The target is a bacterial Tail X family protein, or possibly one domain of it. Its binding site centres on the N-terminal strand, together with a second strand and nearby helix and loop residues. The binder is an antibody Fv, with residues numbered sequentially along each chain. None of these binders has been made or tested; all structures and binding effects are predictions.

Target sequence: MIIYTTKDGDMLDHICWKHYGTESAVPEVLEANPGLVDLGAVLEAGVEIILPEIATPEPDQGTSLWD

Starting binder: VH: QVQLQESGPGLVKPSETLSLTCTVSGGSVSESRTDWGWIRQPPGKGLEWIGSIYSSGSTYYNPSLKSRVTISVDTSKNQFSLKMNSMTAADTAVYYCARSGETEIDDGFYEYYGEFDYWGQGTLVTVSS VL: QSALTQPPSVSGAPGQRVAISCTGSSANFGGSLTVHWYQQLPRTAPKLLIYGNNKRASGVPDRFSGSQSGTSASLVITGLQPEDEADYFCQSYDYRSNINVFGTGTKVTVL

Folding the sequences together gives this model.
Amino acid sequence: MIIYTTKDGDMLDHICWKHYGTESAVPEVLEANPGLVDLGAVLEAGVEIILPEIATPEPDQGTSLWD
Amino acid sequence: QVQLQESGPGLVKPSETLSLTCTVSGGSVSESRTDWGWIRQPPGKGLEWIGSIYSSGSTYYNPSLKSRVTISVDTSKNQFSLKMNSMTAADTAVYYCARSGETEIDDGFYEYYGEFDYWGQGTLVTVSS
Amino acid sequence: QSALTQPPSVSGAPGQRVAISCTGSSANFGGSLTVHWYQQLPRTAPKLLIYGNNKRASGVPDRFSGSQSGTSASLVITGLQPEDEADYFCQSYDYRSNINVFGTGTKVTVL
């Protein structure tokens, strides 16, 4: 797994954009980090955040199943 | 490089408390993002994780053992220790100390999988009257 | 805490390929298994071979490889050599509970 240590002023949605390429991972990250939601939207330095592997839709490899 | 050495008694009587110490050299027991663990192996059998102490000071134990196990750190001696109460013959094993840690891969991003990358040589503890 | 399941033994002749399975349950890992592999020569401490499913530790020959699918992982040894005769253990870590679990162990015999 990947762990991110915050800097002053970090925001979880921006961290998710940097690591996953999308903010849609925010719910999965909150689930993996109990109590993170209670720290507020703007984070102080030194908060450790577990960045779990998330299931992303695999790209359609040209094998459309739309019959 | 980091080296680990177990020390303590080789013989413990039933119902007594085992006390083992792991001395760390080539690094610091208080190094951030580093976790210290105890693992045991009964003769001819498999490995069993006993517990770990993380750089935060938090301890985590095998649920089957946690009622009788305490792991602690002594930074002044560069050591961490295992205490296990109420020893029985079933606790006869080789006891290993081991290290796990996070690796920085980008600014503020660390990789951690929980693998034990350094091990002590092990010390046999026999529980016998 | 249940151990990860491994076959008790596997064997092969020198130069052959052997594979060792390591099976957990989704209850232990939240749907994905990440495993590490250790080699233990007789009367020695375990030595890390593979971590993070498929990453070789420093100094480990490339004839050792790891893979994972679902709740199962595999260690493969190609070009089997007499010095590979040892016990092999898988191990996993659950980041949510901080619990570690070792596999039951597999003895590799070189014929």

Binder residues are marked heavy or light, and all others belong to the target. At the start, heavy Gly108, heavy Tyr110 and heavy Tyr112 in CDR-H3 form backbone hydrogen bonds with target Thr5, Ile3 and Met1, much as one strand pairs with another. Each mutant is compared with the parent sequence, the best design so far, and its substitutions carry forward only if it improves on that parent.

## Mutant 1

Problem: Is tighter or looser binding predicted after heavy D107Y, G108S and F109N in CDR-H3?

Solution: Looser. In the parent sequence, heavy Asp107 forms a salt bridge with target Lys7, heavy Gly108 pairs with Thr5, and heavy Phe109 nestles among Ile2, Tyr4, Lys18, His19 and Leu51. The mutant cannot be placed reliably on the target. Losing a charge pair and a large hydrophobic ring could each hurt, but the three effects cannot be separated.

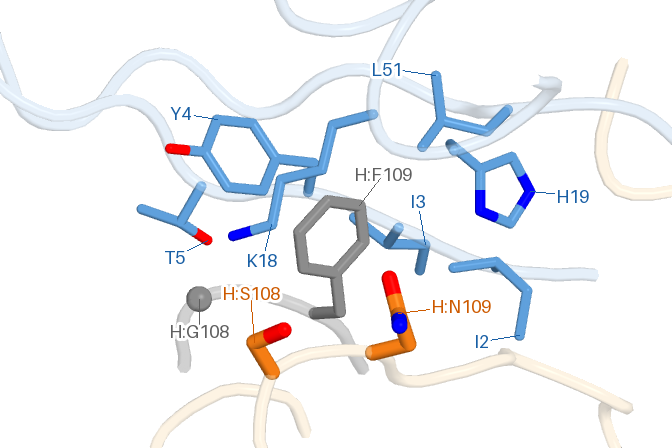
Heavy F109N and G108S overlaid on the parent pose near target Ile2, Tyr4, Thr5, Lys18, His19 and Leu51, with old side chains gray, new ones orange and target residues blue. The close-ups each come from a single predicted structure, whose polar contacts are dashed; the description keeps to bonds found in a majority of the models.

## Mutant 2

Problem: How does heavy R33A, in CDR-H1, affect the computed thermodynamic favourability of binding?

Solution: It goes down. Heavy Arg33 makes a hydrogen bond to target Thr5 and a salt bridge with Glu48. Alanine's methyl group can supply neither, which may be why no dependable binding position emerges.

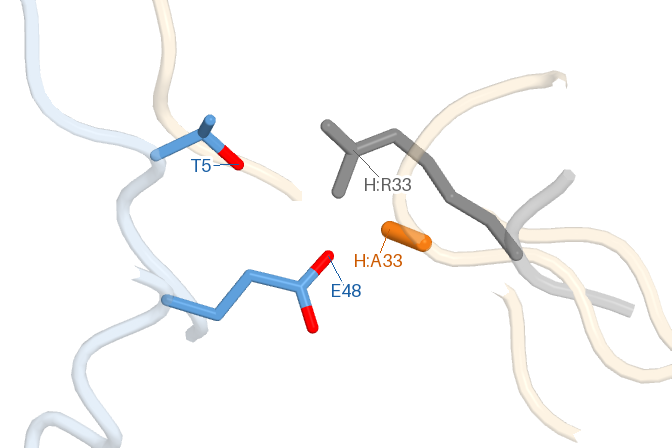
Heavy R33A beside target Thr5 and Glu48.

## Mutant 3

Problem: Hypothetically, would heavy I105K in CDR-H3 make this a worse binder or a better one?

Solution: Worse, by prediction. Heavy Ile105 only grazes target Ile2, and the lysine mutant's placement is uncertain. A charge may be unwelcome beside that hydrophobic residue, though so faint a contact explains little.

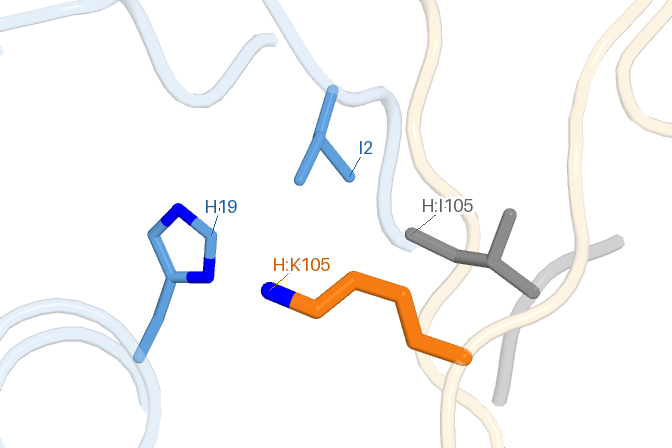
Heavy I105K with target Ile2 and His19.

## Mutant 4

Problem: In the computational model, do heavy F109R, Y112H and Y113A in CDR-H3 tighten or loosen the complex?

Solution: They loosen it. The substitutions replace the heavy Phe109 ring with a positive charge near target Lys18, shrink the heavy Tyr112 ring that covers Met1 and Ile3, and remove the heavy Tyr113 ring that brushes Met1. No convincing arrangement remains. Lost aromatic packing is a plausible cause, but no single substitution can be blamed.

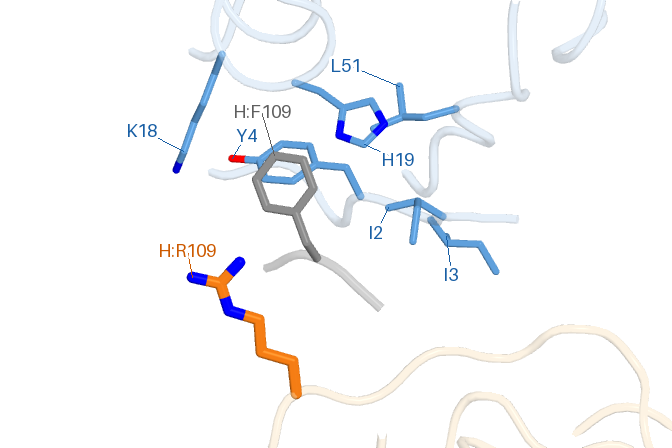
Heavy F109R overlaid on the parent pose among target Ile2, Tyr4, Lys18, His19 and Leu51.

## Mutant 5

Problem: Should we expect tighter or looser binding after heavy G108S alone?

Solution: Tighter, in the model. Heavy Ser108 keeps glycine's backbone pairing with target Thr5, adds another hydrogen bond to that residue's backbone, and rests against Tyr4. A small polar side chain seems to suit the edge of this strand, so the trouble in mutant 1 probably involves its other substitutions. Heavy G108S joins the parent sequence.

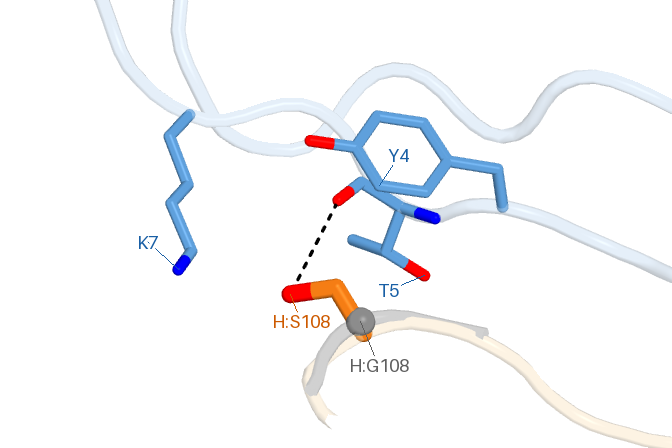
Heavy G108S with target Tyr4, Thr5 and Lys7.

## Mutant 6

Problem: What does heavy R33Y do to the predicted favourability of binding?

Solution: It falls steeply. Heavy Arg33 still engages target Thr5 and Glu48 in this parent, whereas the tyrosine mutant has no well-defined position. Like alanine, tyrosine is uncharged, suggesting that this parent relies on the salt bridge.

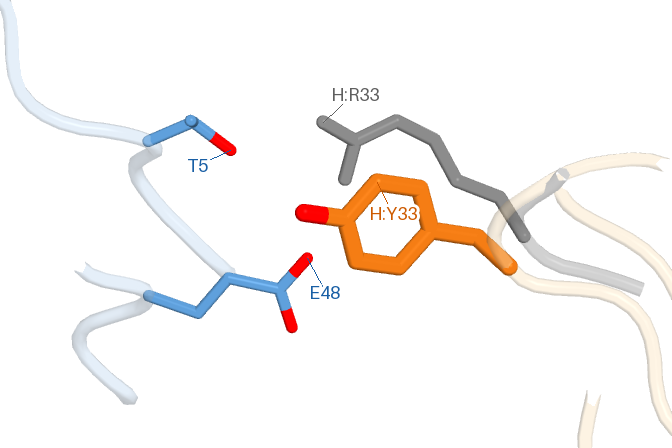
Heavy R33Y overlaid on the parent pose beside target Thr5 and Glu48.

## Mutant 7

Problem: Would heavy Y112F together with light Y95K be expected to make binding worse or better?

Solution: Far worse. Heavy Tyr112 and light Tyr95, in CDR-L3, both lie against target Met1, and the light residue also meets Ile50. The model cannot settle on a complex for the mutant. Lysine may be a poor cover for this hydrophobic patch, although the lost hydroxyl at heavy 112 could also matter.

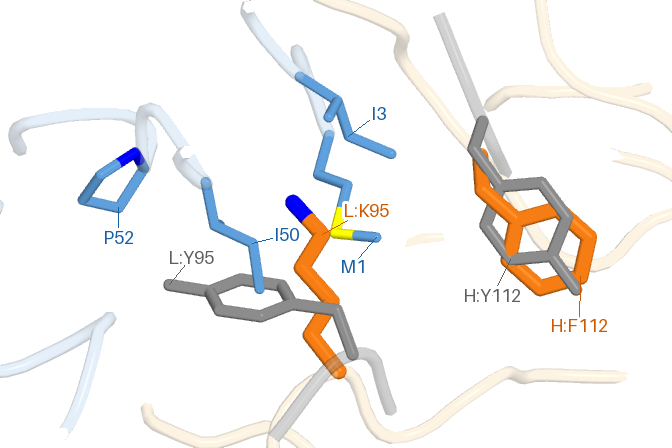
Light Y95K and heavy Y112F overlaid on the parent pose near target Met1, Ile3, Ile50 and Pro52.

## Mutant 8

Problem: Do heavy G101S and light Y95W tighten or loosen the modelled complex?

Solution: They tighten it. Light Trp95 retains tyrosine's contacts with target Met1 and Ile50 and extends to Ala32 and Pro52. Heavy 101, in CDR-H3, makes no lasting target contact as either glycine or serine. The broader ring covering more nonpolar surface is the likelier explanation, though it is not tested alone. Both substitutions enter the parent sequence.

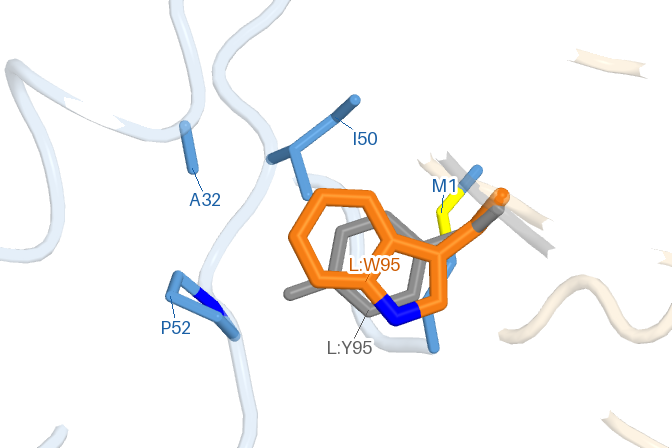
Light Y95W with target Met1, Ala32, Ile50 and Pro52.

## Mutant 9

Problem: On this updated parent, is predicted binding tighter or looser after heavy R33Y?

Solution: Much looser. The substitution again removes the arginine that links to target Thr5 and Glu48, and again leaves the binder's position in doubt. The latest two substitutions apparently do not compensate.

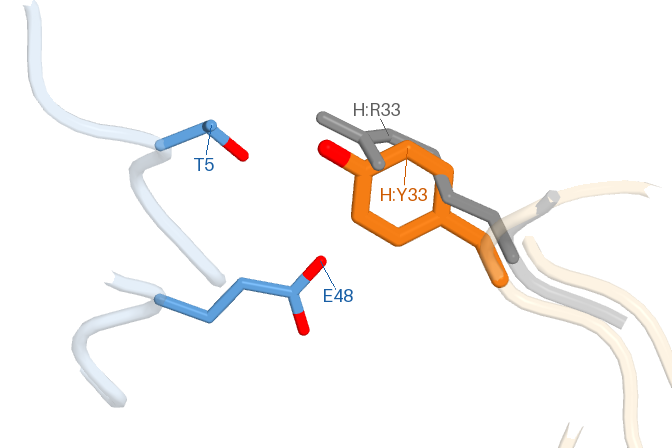
Heavy R33Y overlaid on the parent pose near target Thr5 and Glu48.

## Mutant 10

Problem: How is the computed favourability of binding affected by heavy E102F in CDR-H3?

Solution: It drops sharply. Heavy Glu102 touches target Ile3 and sits near the like charge of Glu48. Phenylalanine should remove that repulsion and suit isoleucine, yet no trustworthy complex results. The contacts do not explain this outcome.

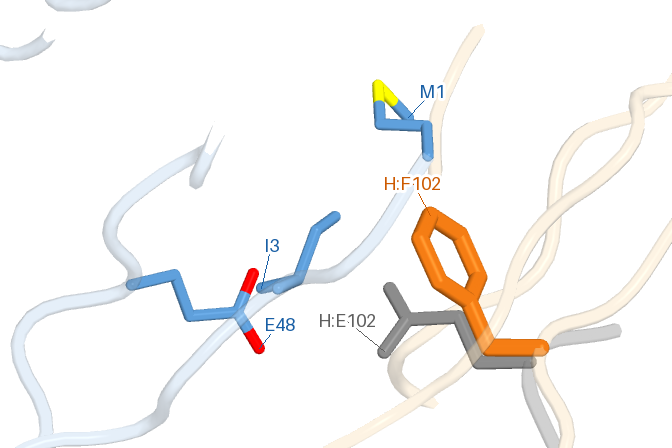
Heavy E102F with target Met1, Ile3 and Glu48.

## Mutant 11

Problem: Hypothetically, would heavy E111M in CDR-H3 worsen or improve binding?

Solution: It is predicted to worsen it greatly. Heavy Glu111 leans on target Ile2, while the methionine mutant cannot be positioned with confidence. Methionine ought to tolerate a hydrophobic neighbour, so this contact offers no clear reason.

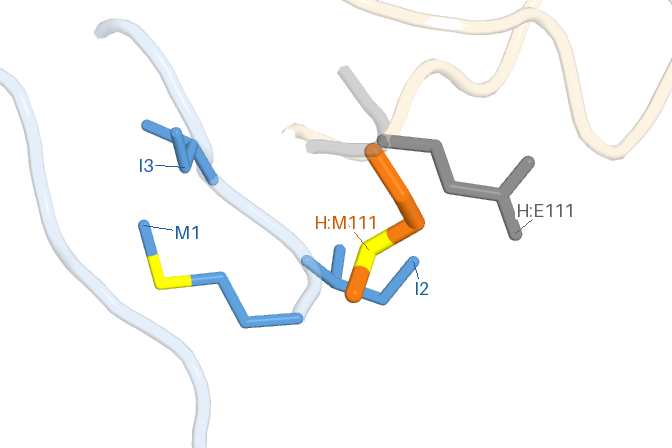
Heavy E111M overlaid on the parent pose beside target Met1, Ile2 and Ile3.

## Mutant 12

Problem: In the model, do heavy D35Y, heavy E102F and light V35A tighten or loosen the complex?

Solution: They tighten it. Heavy Phe102 contacts target Met1 as well as Ile3, and the like charge near Glu48 is gone. Neither heavy 35 in CDR-H1 nor light 35 in CDR-L1 touches the target steadily, before or after.

The surrounding contacts also shift. Heavy Arg33 gives up its bonds to target Thr5 and Glu48 and lies against Ile3, while heavy Tyr54 in CDR-H2 now packs against Glu48 and hydrogen-bonds to it. Heavy Glu111 loses its contact with Ile2.

Since heavy E102F alone fares badly on the same parent, one or both accompanying substitutions must matter, perhaps by reshaping the support beneath the loops. All three carry forward.

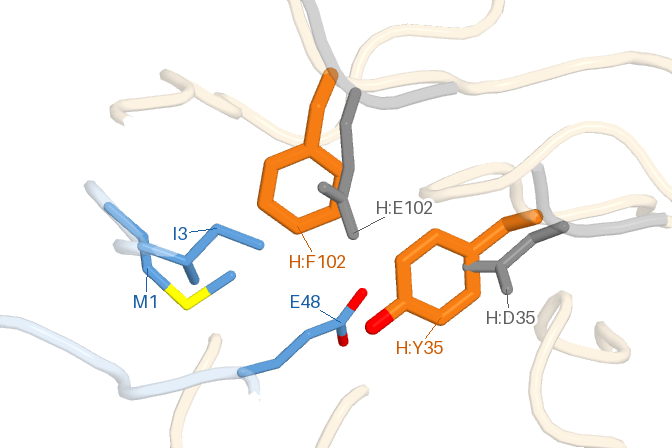
Heavy E102F and D35Y with target Met1, Ile3 and Glu48.

## Mutant 13

Problem: Tighter or looser predicted binding after heavy Y110L?

Solution: Far looser. Heavy Tyr110 pairs with the backbone of target Ile3 and also packs against that residue. Leucine could in principle keep the backbone bond, but the mutant finds no reliable fit, suggesting that the tyrosine side chain itself matters.

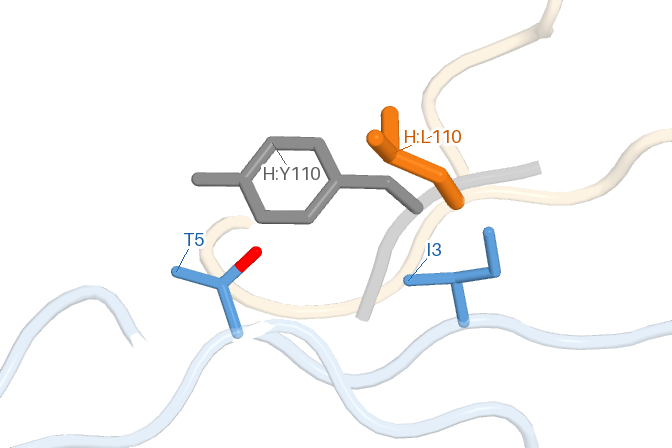
Heavy Y110L with target Ile3 and Thr5.

## Mutant 14

Problem: How does the modelled favourability of binding respond to heavy F109I?

Solution: It goes down a long way. Heavy Phe109 sits among target Tyr4, Lys18, His19 and Leu51, whereas isoleucine contacts Trp66 instead. Target Ile2 also loses heavy Ile105 as a partner and regains heavy Glu111. Hydrophobicity alone seems insufficient: a flat ring may fill this site in a way that a shorter, branched side chain cannot.

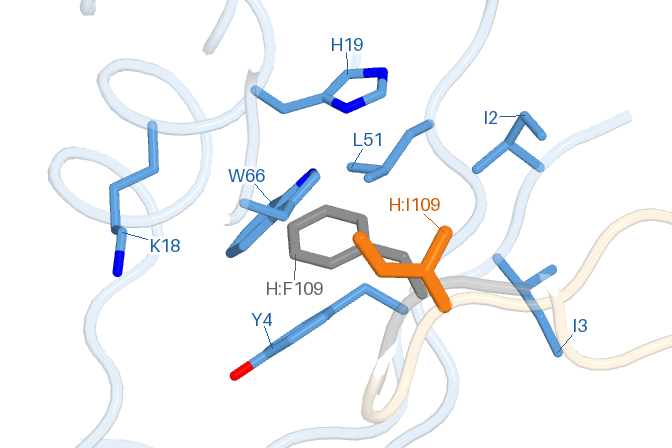
Heavy F109I with target Ile2, Tyr4, Lys18, His19, Leu51 and Trp66.

## Mutant 15

Problem: Would heavy R33Y be expected to make the current parent a worse binder or a better one?

Solution: A better one. Here heavy Arg33 merely rests on target Ile3. Tyrosine keeps that contact, adds packing against Glu48 and hydrogen-bonds to Thr5. In mutants 6 and 9 the same substitution costs a salt bridge, but this parent has none at heavy 33 to lose, which probably explains the reversal. Heavy R33Y joins the parent sequence.

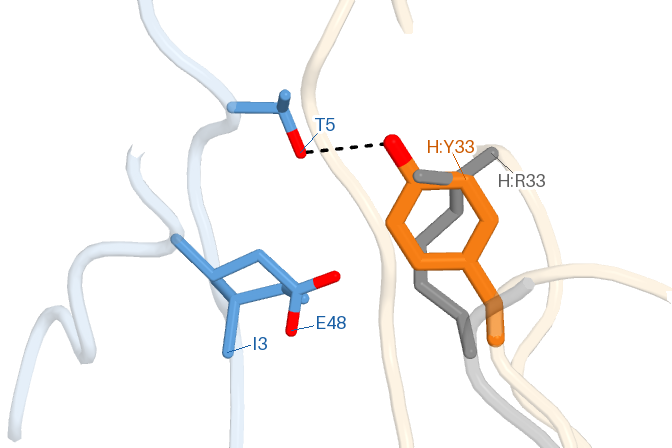
Heavy R33Y with target Ile3, Thr5 and Glu48.

## Mutant 16

Problem: Does heavy Y110P tighten or loosen the computed complex?

Solution: It loosens it severely. Heavy Tyr110 holds target Ile3 through packing and a backbone hydrogen bond, and with proline no clear binding mode survives. Proline lacks a backbone NH and suits strand pairing poorly. Because leucine also does badly here, losing the tyrosine side chain may be the shared cause.

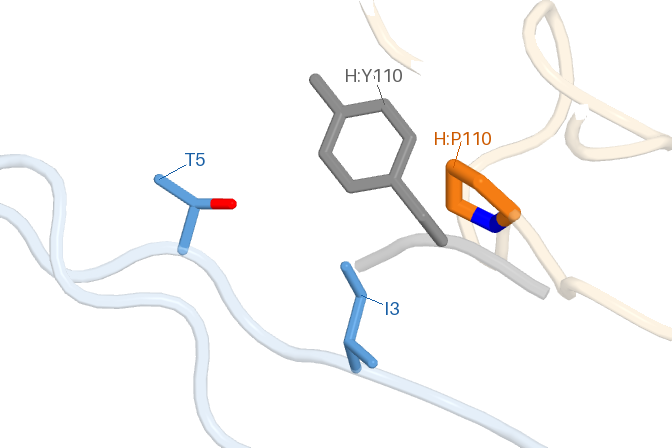
Heavy Y110P overlaid on the parent pose beside target Ile3 and Thr5.

## Mutant 17

Problem: Is binding predicted to be tighter or looser after heavy F102V?

Solution: Much looser. Heavy Phe102 spans target Met1 and Ile3, but valine hardly reaches Ile3. Heavy Tyr33 also loses its contact with Ile3, as does heavy Ile105 with Ile2. In this setting, the large ring appears to support its neighbours' packing as well as its own.

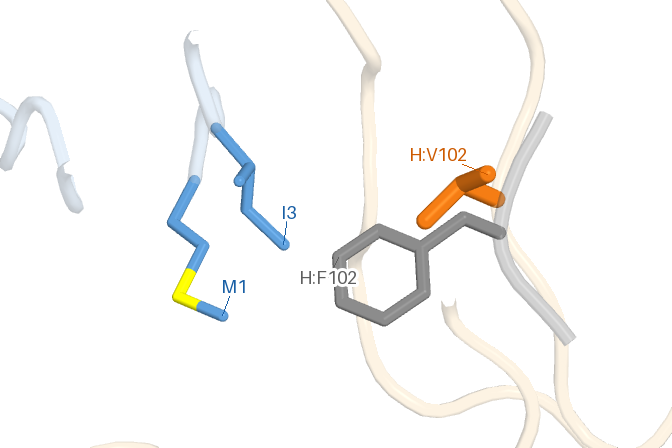
Heavy F102V with target Met1 and Ile3.

## What the predictions favour

The best design is mutant 15, predicted to bind far better than the start. It carries heavy R33Y, D35Y, G101S, E102F and G108S, with light V35A and Y95W, and its interface is modelled with confidence.

Final binder: VH: QVQLQESGPGLVKPSETLSLTCTVSGGSVSESYTYWGWIRQPPGKGLEWIGSIYSSGSTYYNPSLKSRVTISVDTSKNQFSLKMNSMTAADTAVYYCARSSFTEIDDSFYEYYGEFDYWGQGTLVTVSS VL: QSALTQPPSVSGAPGQRVAISCTGSSANFGGSLTAHWYQQLPRTAPKLLIYGNNKRASGVPDRFSGSQSGTSASLVITGLQPEDEADYFCQSYDWRSNINVFGTGTKVTVL

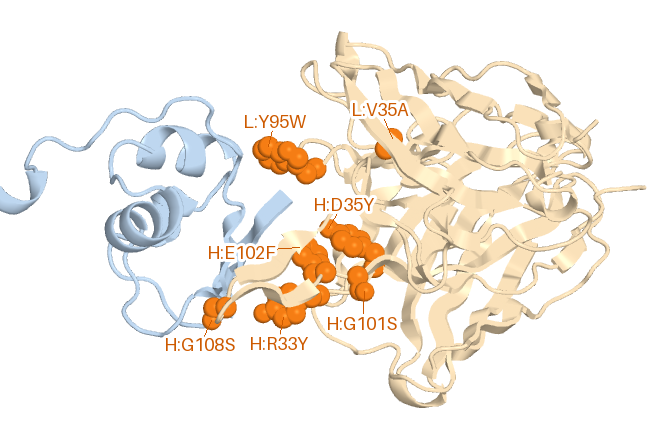
The whole final complex, with the target pale blue, the binder pale orange and side chains that differ from the start as orange spheres.

The predictions favour a CDR-H3 that pairs with the target's first strand, through the backbones of heavy 108, 110 and 112 opposite Thr5, Ile3 and Met1. Serine is preferred to glycine at heavy 108, and acidic heavy Asp107 complements target Lys7.

Around that pairing, they favour aromatic side chains. Heavy Phe109 fills the site formed by target Tyr4, Lys18, His19 and Leu51. Heavy Phe102, Tyr110 and Tyr112 together cover target Met1 and Ile3, and light Trp95 spreads over Met1, Ala32, Ile50 and Pro52.

Two preferences depend on context. Heavy Phe102 is favoured in company with heavy Tyr35 and light Ala35. Heavy 33 prefers arginine while it forms a salt bridge with target Glu48, and tyrosine once heavy Tyr54 engages that residue instead.

The predictions argue against trading the rings at heavy 102, 109 or 110 for aliphatic side chains, and against lysine at heavy 105 or methionine at heavy 111. Polar or charged replacements at heavy 109 and light 95 also look unfavourable, though they appear only alongside other substitutions.